The target is UPF0102 protein F2851_02665 from Actinomycetota, or possibly one domain of it.

Target sequence: MSTRMKKPGPKQRTGAFGESKTAEFVTDRGDEILDRNWRIREGEIDLVSLSRDGIFHFIEVKTRSSLAFGHPFEAINADKAHRMQRLALAWLATHGCLGCEYAIDVVAVLIAAEGTHTLEYRGNIL

Starting nanobody, numbered sequentially along the chain: EVQLVESGGGLVQAGGSLRLSCAASGFTVSNALMDWYRQAPGKQRVVVASINLQGNTLYSNSVKGRFTISRDNAKNTVYLQMNSLKPEDTAVYYCAAWGLSYPGELGEYWGQGTQVTVSS

A model of the two together, with the target as the first chain:
């Protein structure tokens, strides 16, 4: 059985790739994926996972190709970190987990021209 | 009912200091993301400092190193210590809370604001 593949645009393919690789990374370390692209009026959380030690991880994924210049990892400024905290608290409240232990994490994914990638994970950036 | 009441604003010379207070009722300040925003004349309201449930703080680049947000859970109060004040810090300062509202709705709550004026 074959599945017809849609060809998303370059930005959509880059973002989806980075999110997919991040989901693989956290799953490989033993996390359970709880949500992807969770959205409210204030913004979106790219990935929510639960680690085996009971900590909720709210993960922002920044992906760039080698053809698009700009540093993906150092783009998280104070305004973005503040919004990520508002979104994390909203998710926890919505899921009955206010007061549960959580961390705000950032992942930088850089895709090389030959299709290889690097992934840098920075946990608990606060 | 959630209420946030700011105080401590006023007129101060450049280089001086002020401490703003935000007294909260209707919720516990350690259970919300507590922010200080400011709105300068003719500009949009922007966050300058925040303190999260775990006590971690964030600052905008324009105030980092000069302002300190803190909270006193026993008094249910959040503070903004503002040092080395500049005329550019002139604004109405607002305390805000983000988190659960009664009865379980997400909510954003604001105080009425306190004016800070920094003279050159």

Every structure and effect described here comes from computational prediction, not measurement.

## Variant 1

What happens when the binder has isoleucine in place of Leu53, leucine in place of Tyr59 and histidine in place of Gly99?

It ranks far below the starting design and has no reliable pose. Leu53 originally rests against target Leu89, while Tyr59 and Gly99 make little or no target contact. Altered packing or loop shape could be responsible.

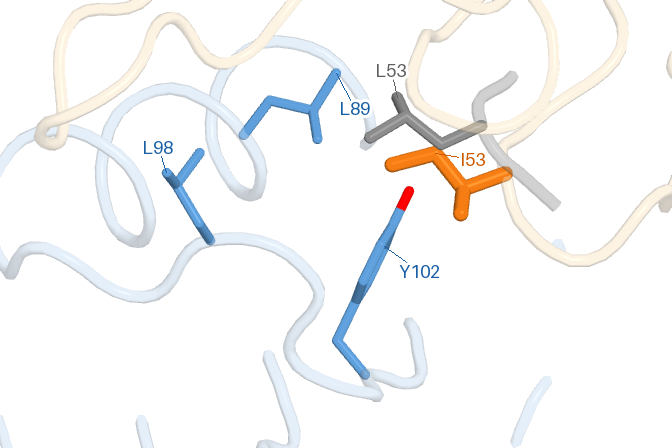
Isoleucine (orange) in place of binder Leu53 (gray), with target Leu89, Leu98 and Tyr102 (blue). Throughout, dashed lines are the polar contacts of just the one model drawn; only those that persist from model to model count as bonds in the text.

## Variant 2

How does the binder fare with tryptophan in place of Leu58, glutamate in place of Tyr59 and valine in place of Leu100?

The modelled interface deteriorates sharply, leaving the binder's placement uncertain. In the starting design, Leu58 meets target Ala81 and His82, and Leu100 meets target Ala93 and Leu98. Resizing both leucines may spoil that fit, though the new charge could also matter.

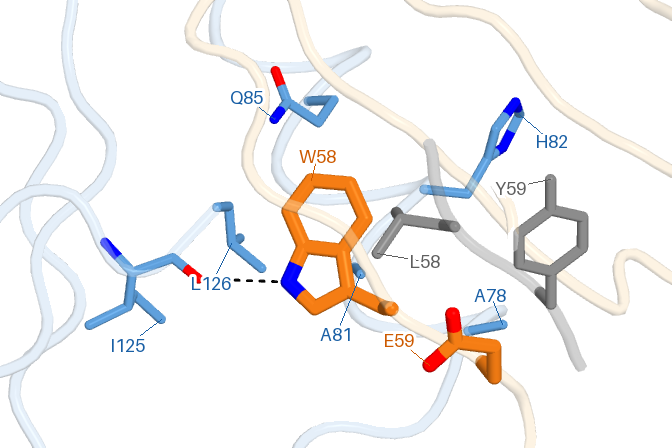
Tryptophan in place of binder Leu58 and glutamate in place of Tyr59, with target Ala78, Ala81 and His82.

## Variant 3

What does isoleucine in place of binder Leu58 do alone?

The ranking is about the same, so the starting design stays. Packing shifts from target Ala81 and His82 to Ala78 and Ala81, suggesting that this helical patch accepts either hydrophobic shape.

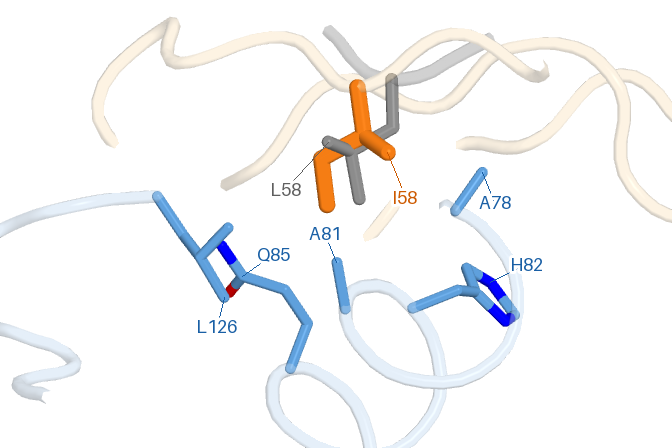
Isoleucine in place of binder Leu58, with target Ala78, Ala81 and His82.

## Variant 4

What follows from leucine in place of binder Ser50, valine in place of Leu53 and histidine in place of Leu58?

This is expected to be a much weaker binder, and no dependable pose emerges. Ser50 originally grazes target His82, so leucine may crowd that spot. The other mutations remove leucines that contact the target helix, so the cause remains open.

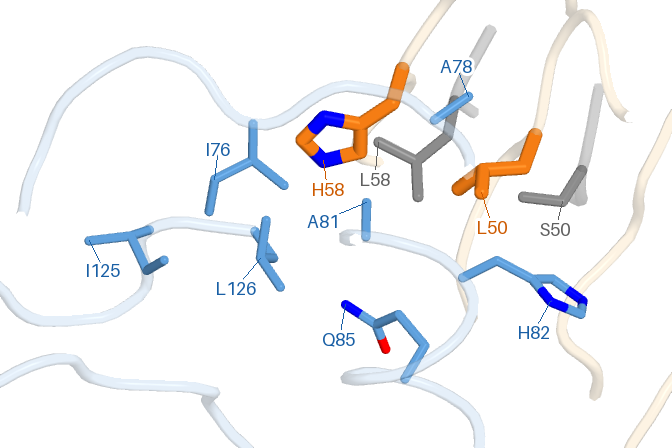
Histidine in place of binder Leu58 and leucine in place of Ser50, with target Ala81 and His82.

## Variant 5

Suppose the binder takes valine in place of Leu58, phenylalanine in place of Leu100 and glycine in place of Leu106. How does it rank?

It ranks far lower and cannot be placed with confidence. All three leucines pack against the target in the starting design, Leu106 covering target Ala90 and Ala93. Glycine would strip away that cover, although its effect is not isolated.

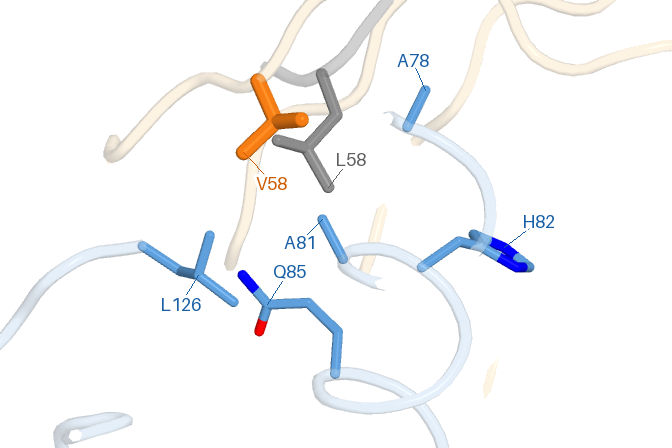
Valine in place of binder Leu58, with target Ala78, Ala81 and His82.

## Variant 6

What is the effect of threonine in place of binder Leu33, valine in place of Gln54 and valine in place of Gly99?

The combination is expected to hurt greatly, and its pose is unresolved. Originally, Leu33 lies against target Gln85 and Gln54 hydrogen-bonds to the backbone of target Tyr102. Valine's side chain cannot make that bond, and losing glycine may also strain the binder's CDR3 loop.

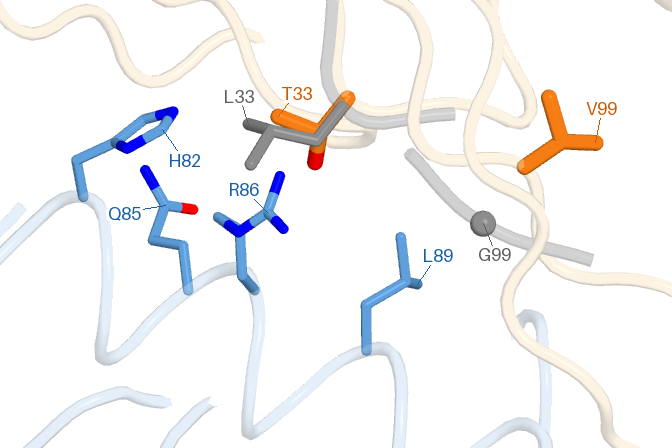
Threonine in place of binder Leu33 and valine in place of Gly99, laid onto the earlier pose, with target Gln85, Arg86 and Leu89.

## Variant 7

How does asparagine in place of binder Ser50 affect the design?

The modelled interface deteriorates severely, with no trustworthy pose. Serine only brushes target His82, yet this single mutation is enough. A plausible inference is that the site lacks room for a larger side chain, even a polar one.

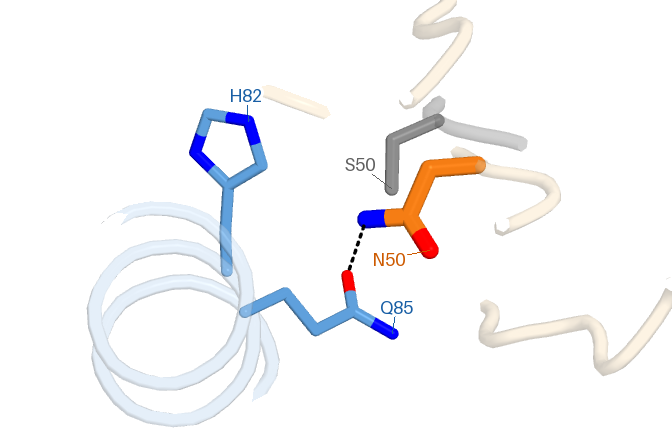
Asparagine in place of binder Ser50, with target His82 and Gln85.

## Variant 8

What comes of aspartate in place of binder Glu108?

The variant ranks higher and becomes the best design so far. Both acids form a salt bridge with target Arg86, so the contacts alone do not explain the gain. Aspartate is one carbon shorter and may hold the charge in position with less flexibility.

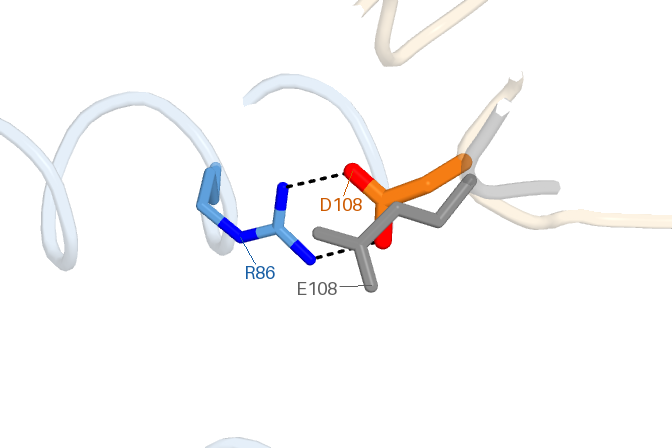
Aspartate in place of binder Glu108, with target Arg86.

## Variant 9

With Asp108 carried forward, what does asparagine in place of binder Gln54 do?

Predicted binding is essentially unchanged, and the mutation is not kept. The shorter amide loses the hydrogen bond to the backbone of target Tyr102, and binder Leu58 loses contact with target Leu126. Neither interaction appears essential here.

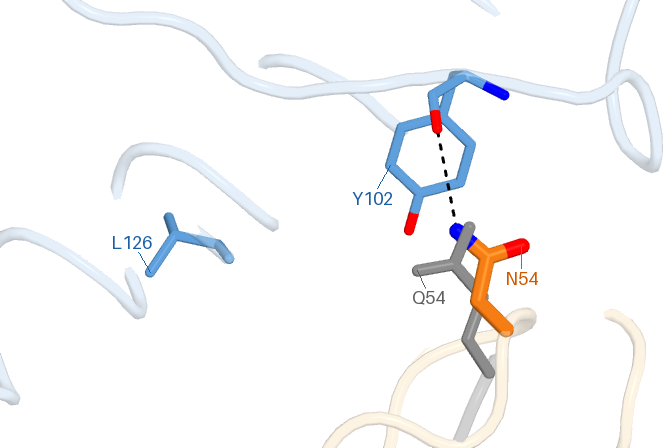
Asparagine in place of binder Gln54, with target Tyr102 and Leu126.

## Variant 10

What if the binder combines asparagine in place of Gln54, isoleucine in place of Leu58 and alanine in place of Pro103?

The modelled interface improves, and all three mutations join the best design so far. Asn54 now bonds to the backbone of target Tyr102, while Ile58 packs against target Ala78, Ala81 and Gln85. Binder Asn52 gains a hydrogen bond to target Tyr102, and binder Leu33 trades target Leu89 for His82 and Arg86.

Ala103 makes no lasting target contact. Since the other two mutations change little separately, the gain may reflect their combination or a reshaped CDR3.

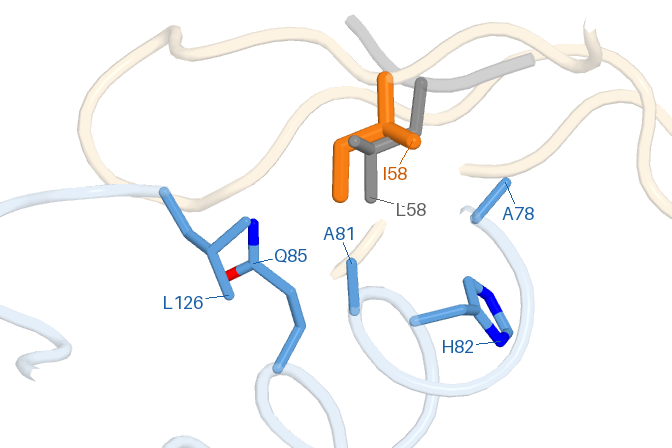
Isoleucine in place of binder Leu58, with target Ala78, Ala81 and Gln85.

## Variant 11

Where does the binder rank with leucine in place of Asn31, glutamine in place of Asn54 and phenylalanine in place of Trp98?

It is roughly level with the best design so far, which stays. Leu31 remains at the fringe, and Gln54 keeps the bond to target Tyr102. Phe98 loses tryptophan's hydrogen bond to the backbone of target Arg86 but packs against target Arg86, Leu89 and Ala90, suggesting that the ring matters more than the bond.

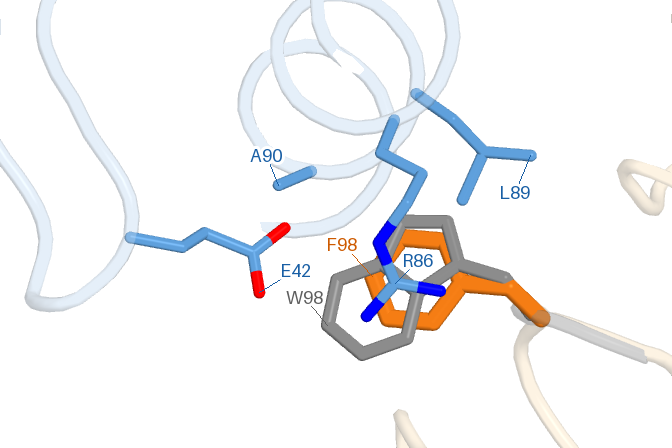
Phenylalanine in place of binder Trp98, with target Arg86, Leu89 and Ala90.

## Variant 12

What results from methionine in place of binder Asn31, histidine in place of Asn52 and tyrosine in place of Asn56?

The variant is expected to be a weaker binder. Met31 reaches target Leu98, and His52 preserves the bond to target Gln85. However, binder positions 52 and 54 lose their hydrogen bonds to target Tyr102, and position 56 loses its bond to the backbone of target Leu126. The rings probably suit this polar network less well than compact amides.

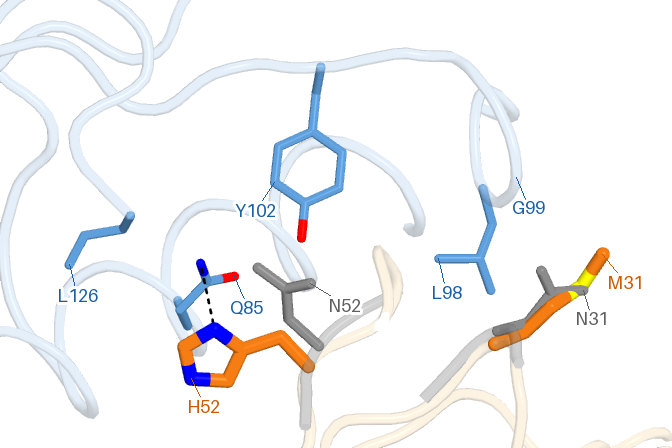
Histidine in place of binder Asn52 and methionine in place of Asn31, with target Gln85, Leu98 and Tyr102.

## Variant 13

How does the binder respond to methionine in place of Asn31, isoleucine in place of Ala32 and tyrosine in place of Asp35?

It ranks much lower, without a convincing pose. Asn31 and Ala32 only skim the target, whereas Asp35 hydrogen-bonds to target His82. Replacing that small acid with a bulky ring is a likely cause, though it is not tested alone.

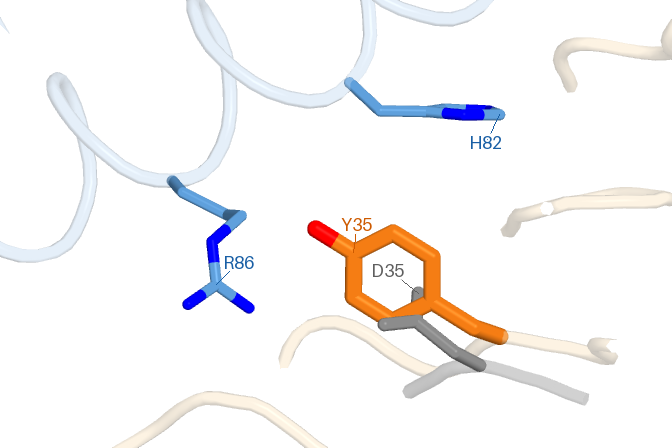
Tyrosine in place of binder Asp35, with target His82 and Arg86.

## Variant 14

What happens with leucine back in place of binder Ile58?

The ranking hardly moves, so Ile58 stays. Leucine returns to target Ala81 and His82, giving up Ala78 and Gln85, and binder Asn52 loses its bond to target Gln85. Isoleucine alone therefore seems unlikely to explain the gain in variant 10.

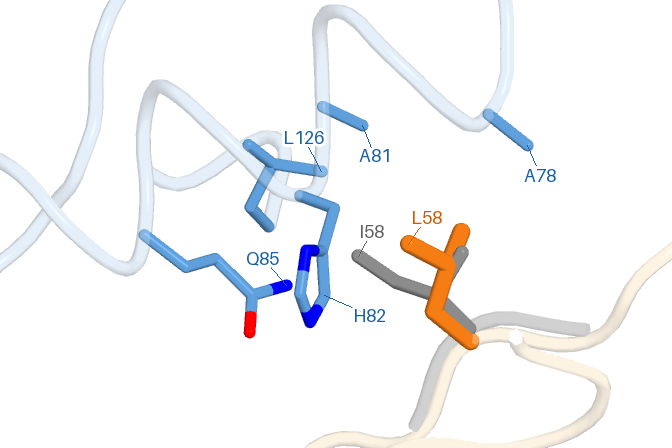
Leucine in place of binder Ile58, with target Ala81, His82 and Gln85.

## Variant 15

What do glutamine in place of binder Leu53, phenylalanine in place of Trp98 and proline in place of Ser101 do together?

They are expected to make little difference and are not kept. Gln53 gives up packing against target Leu89 but bonds to target Tyr102. Phe98 again retains packing without the hydrogen bond, and Pro101 makes only glancing contact. Binder Leu33 shifts onto target Leu89, and binder Asn52 switches a bond from target Tyr102 to Leu126, so gains may offset losses.

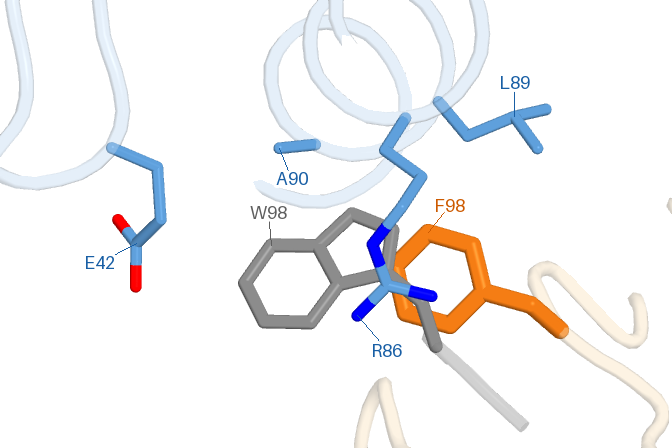
Phenylalanine in place of binder Trp98, with target Arg86 and Leu89.

## Variant 16

How does a binder with leucine in place of Asn31, methionine in place of Leu53 and phenylalanine in place of its own Tyr102 compare?

It is expected to be a stronger binder and becomes the best design so far. Leu31 now packs against target Leu98. Met53 also reaches that leucine while still touching target Leu89 and Tyr102, though Leu53's backbone hydrogen bond is gone. Binder position 102 has no steady target contact before or after.

Fuller hydrophobic coverage may explain the gain. Leu31 lacks this packing in variant 11, so it may depend on its neighbours.

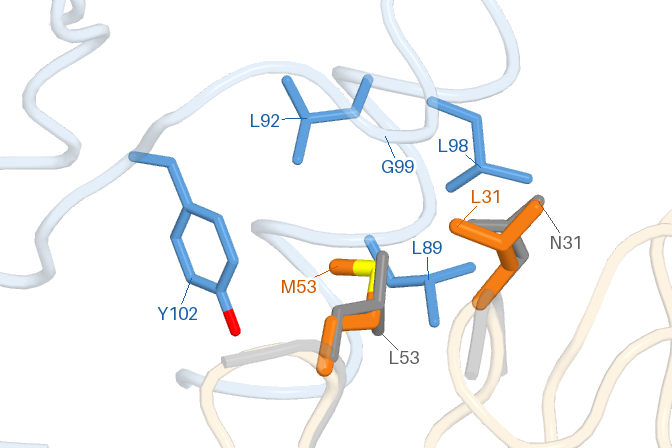
Methionine in place of binder Leu53 and leucine in place of Asn31, with target Leu89, Leu98 and Tyr102.

## Variant 17

What is the outcome of valine in place of binder Ala32, leucine in place of Ser50 and glutamate in place of Trp98?

The modelled interface deteriorates greatly, and no reliable pose remains. Trp98 had spanned target Glu42, Arg86 and Leu89. Glutamate removes that broad ring and may repel target Glu42, but enlarging Ser50 could be enough by itself, as variant 7 suggests.

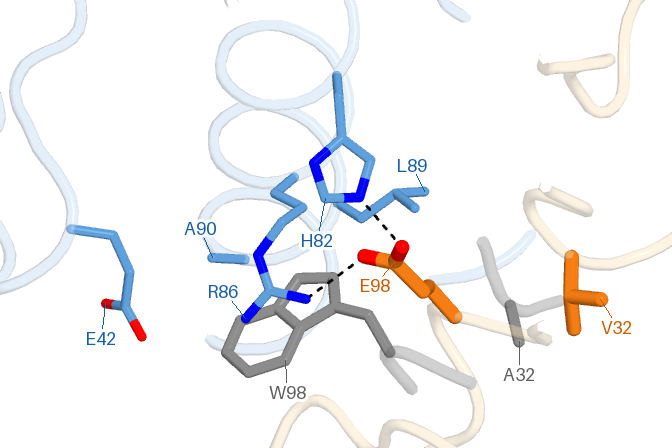
Glutamate in place of binder Trp98 and valine in place of Ala32, with target Glu42, Arg86 and Leu89.

## What the target favors

Variant 16 is the overall best, ranking far above the start with a confidently predicted interface. It carries Leu31, Met53, Asn54, Ile58, Phe102, Ala103 and Asp108.

Final sequence: EVQLVESGGGLVQAGGSLRLSCAASGFTVSLALMDWYRQAPGKQRVVVASINMNGNTIYSNSVKGRFTISRDNAKNTVYLQMNSLKPEDTAVYYCAAWGLSFAGELGDYWGQGTQVTVSS

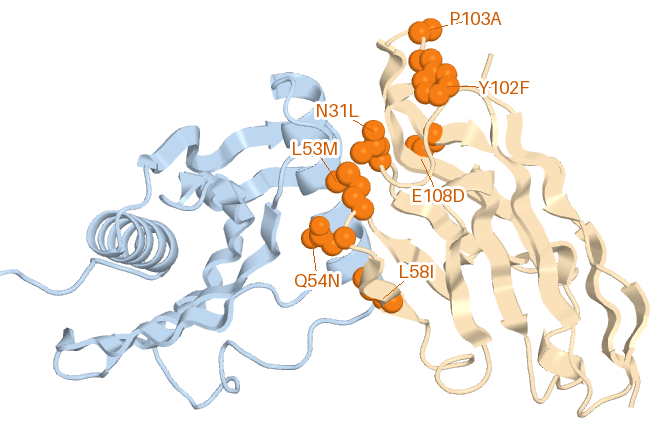
The final complex, with the target pale blue, the binder pale orange and side chains that differ from the start as orange spheres.

The predictions favor hydrophobic cover along the target helix and its neighbouring loop. That means leucine or isoleucine at binder position 58, an aromatic ring at 98 and the retained leucines at 33, 100 and 106. Binder Leu31 and Met53 together extend this cover over target Leu98.

They also favor compact polar partners. These are binder Asp35 for target His82, aspartate rather than glutamate at binder position 108 for target Arg86, and amides at binder positions 52, 54 and 56 for target Gln85, Tyr102 and Leu126.

The clearest thing to avoid is enlarging binder Ser50. With less certainty, because these mutations come in groups, the predictions also disfavor rings at binder positions 35, 52, 56 and 58, an acid at 98, replacing Gly99 and removing the side chain at 106.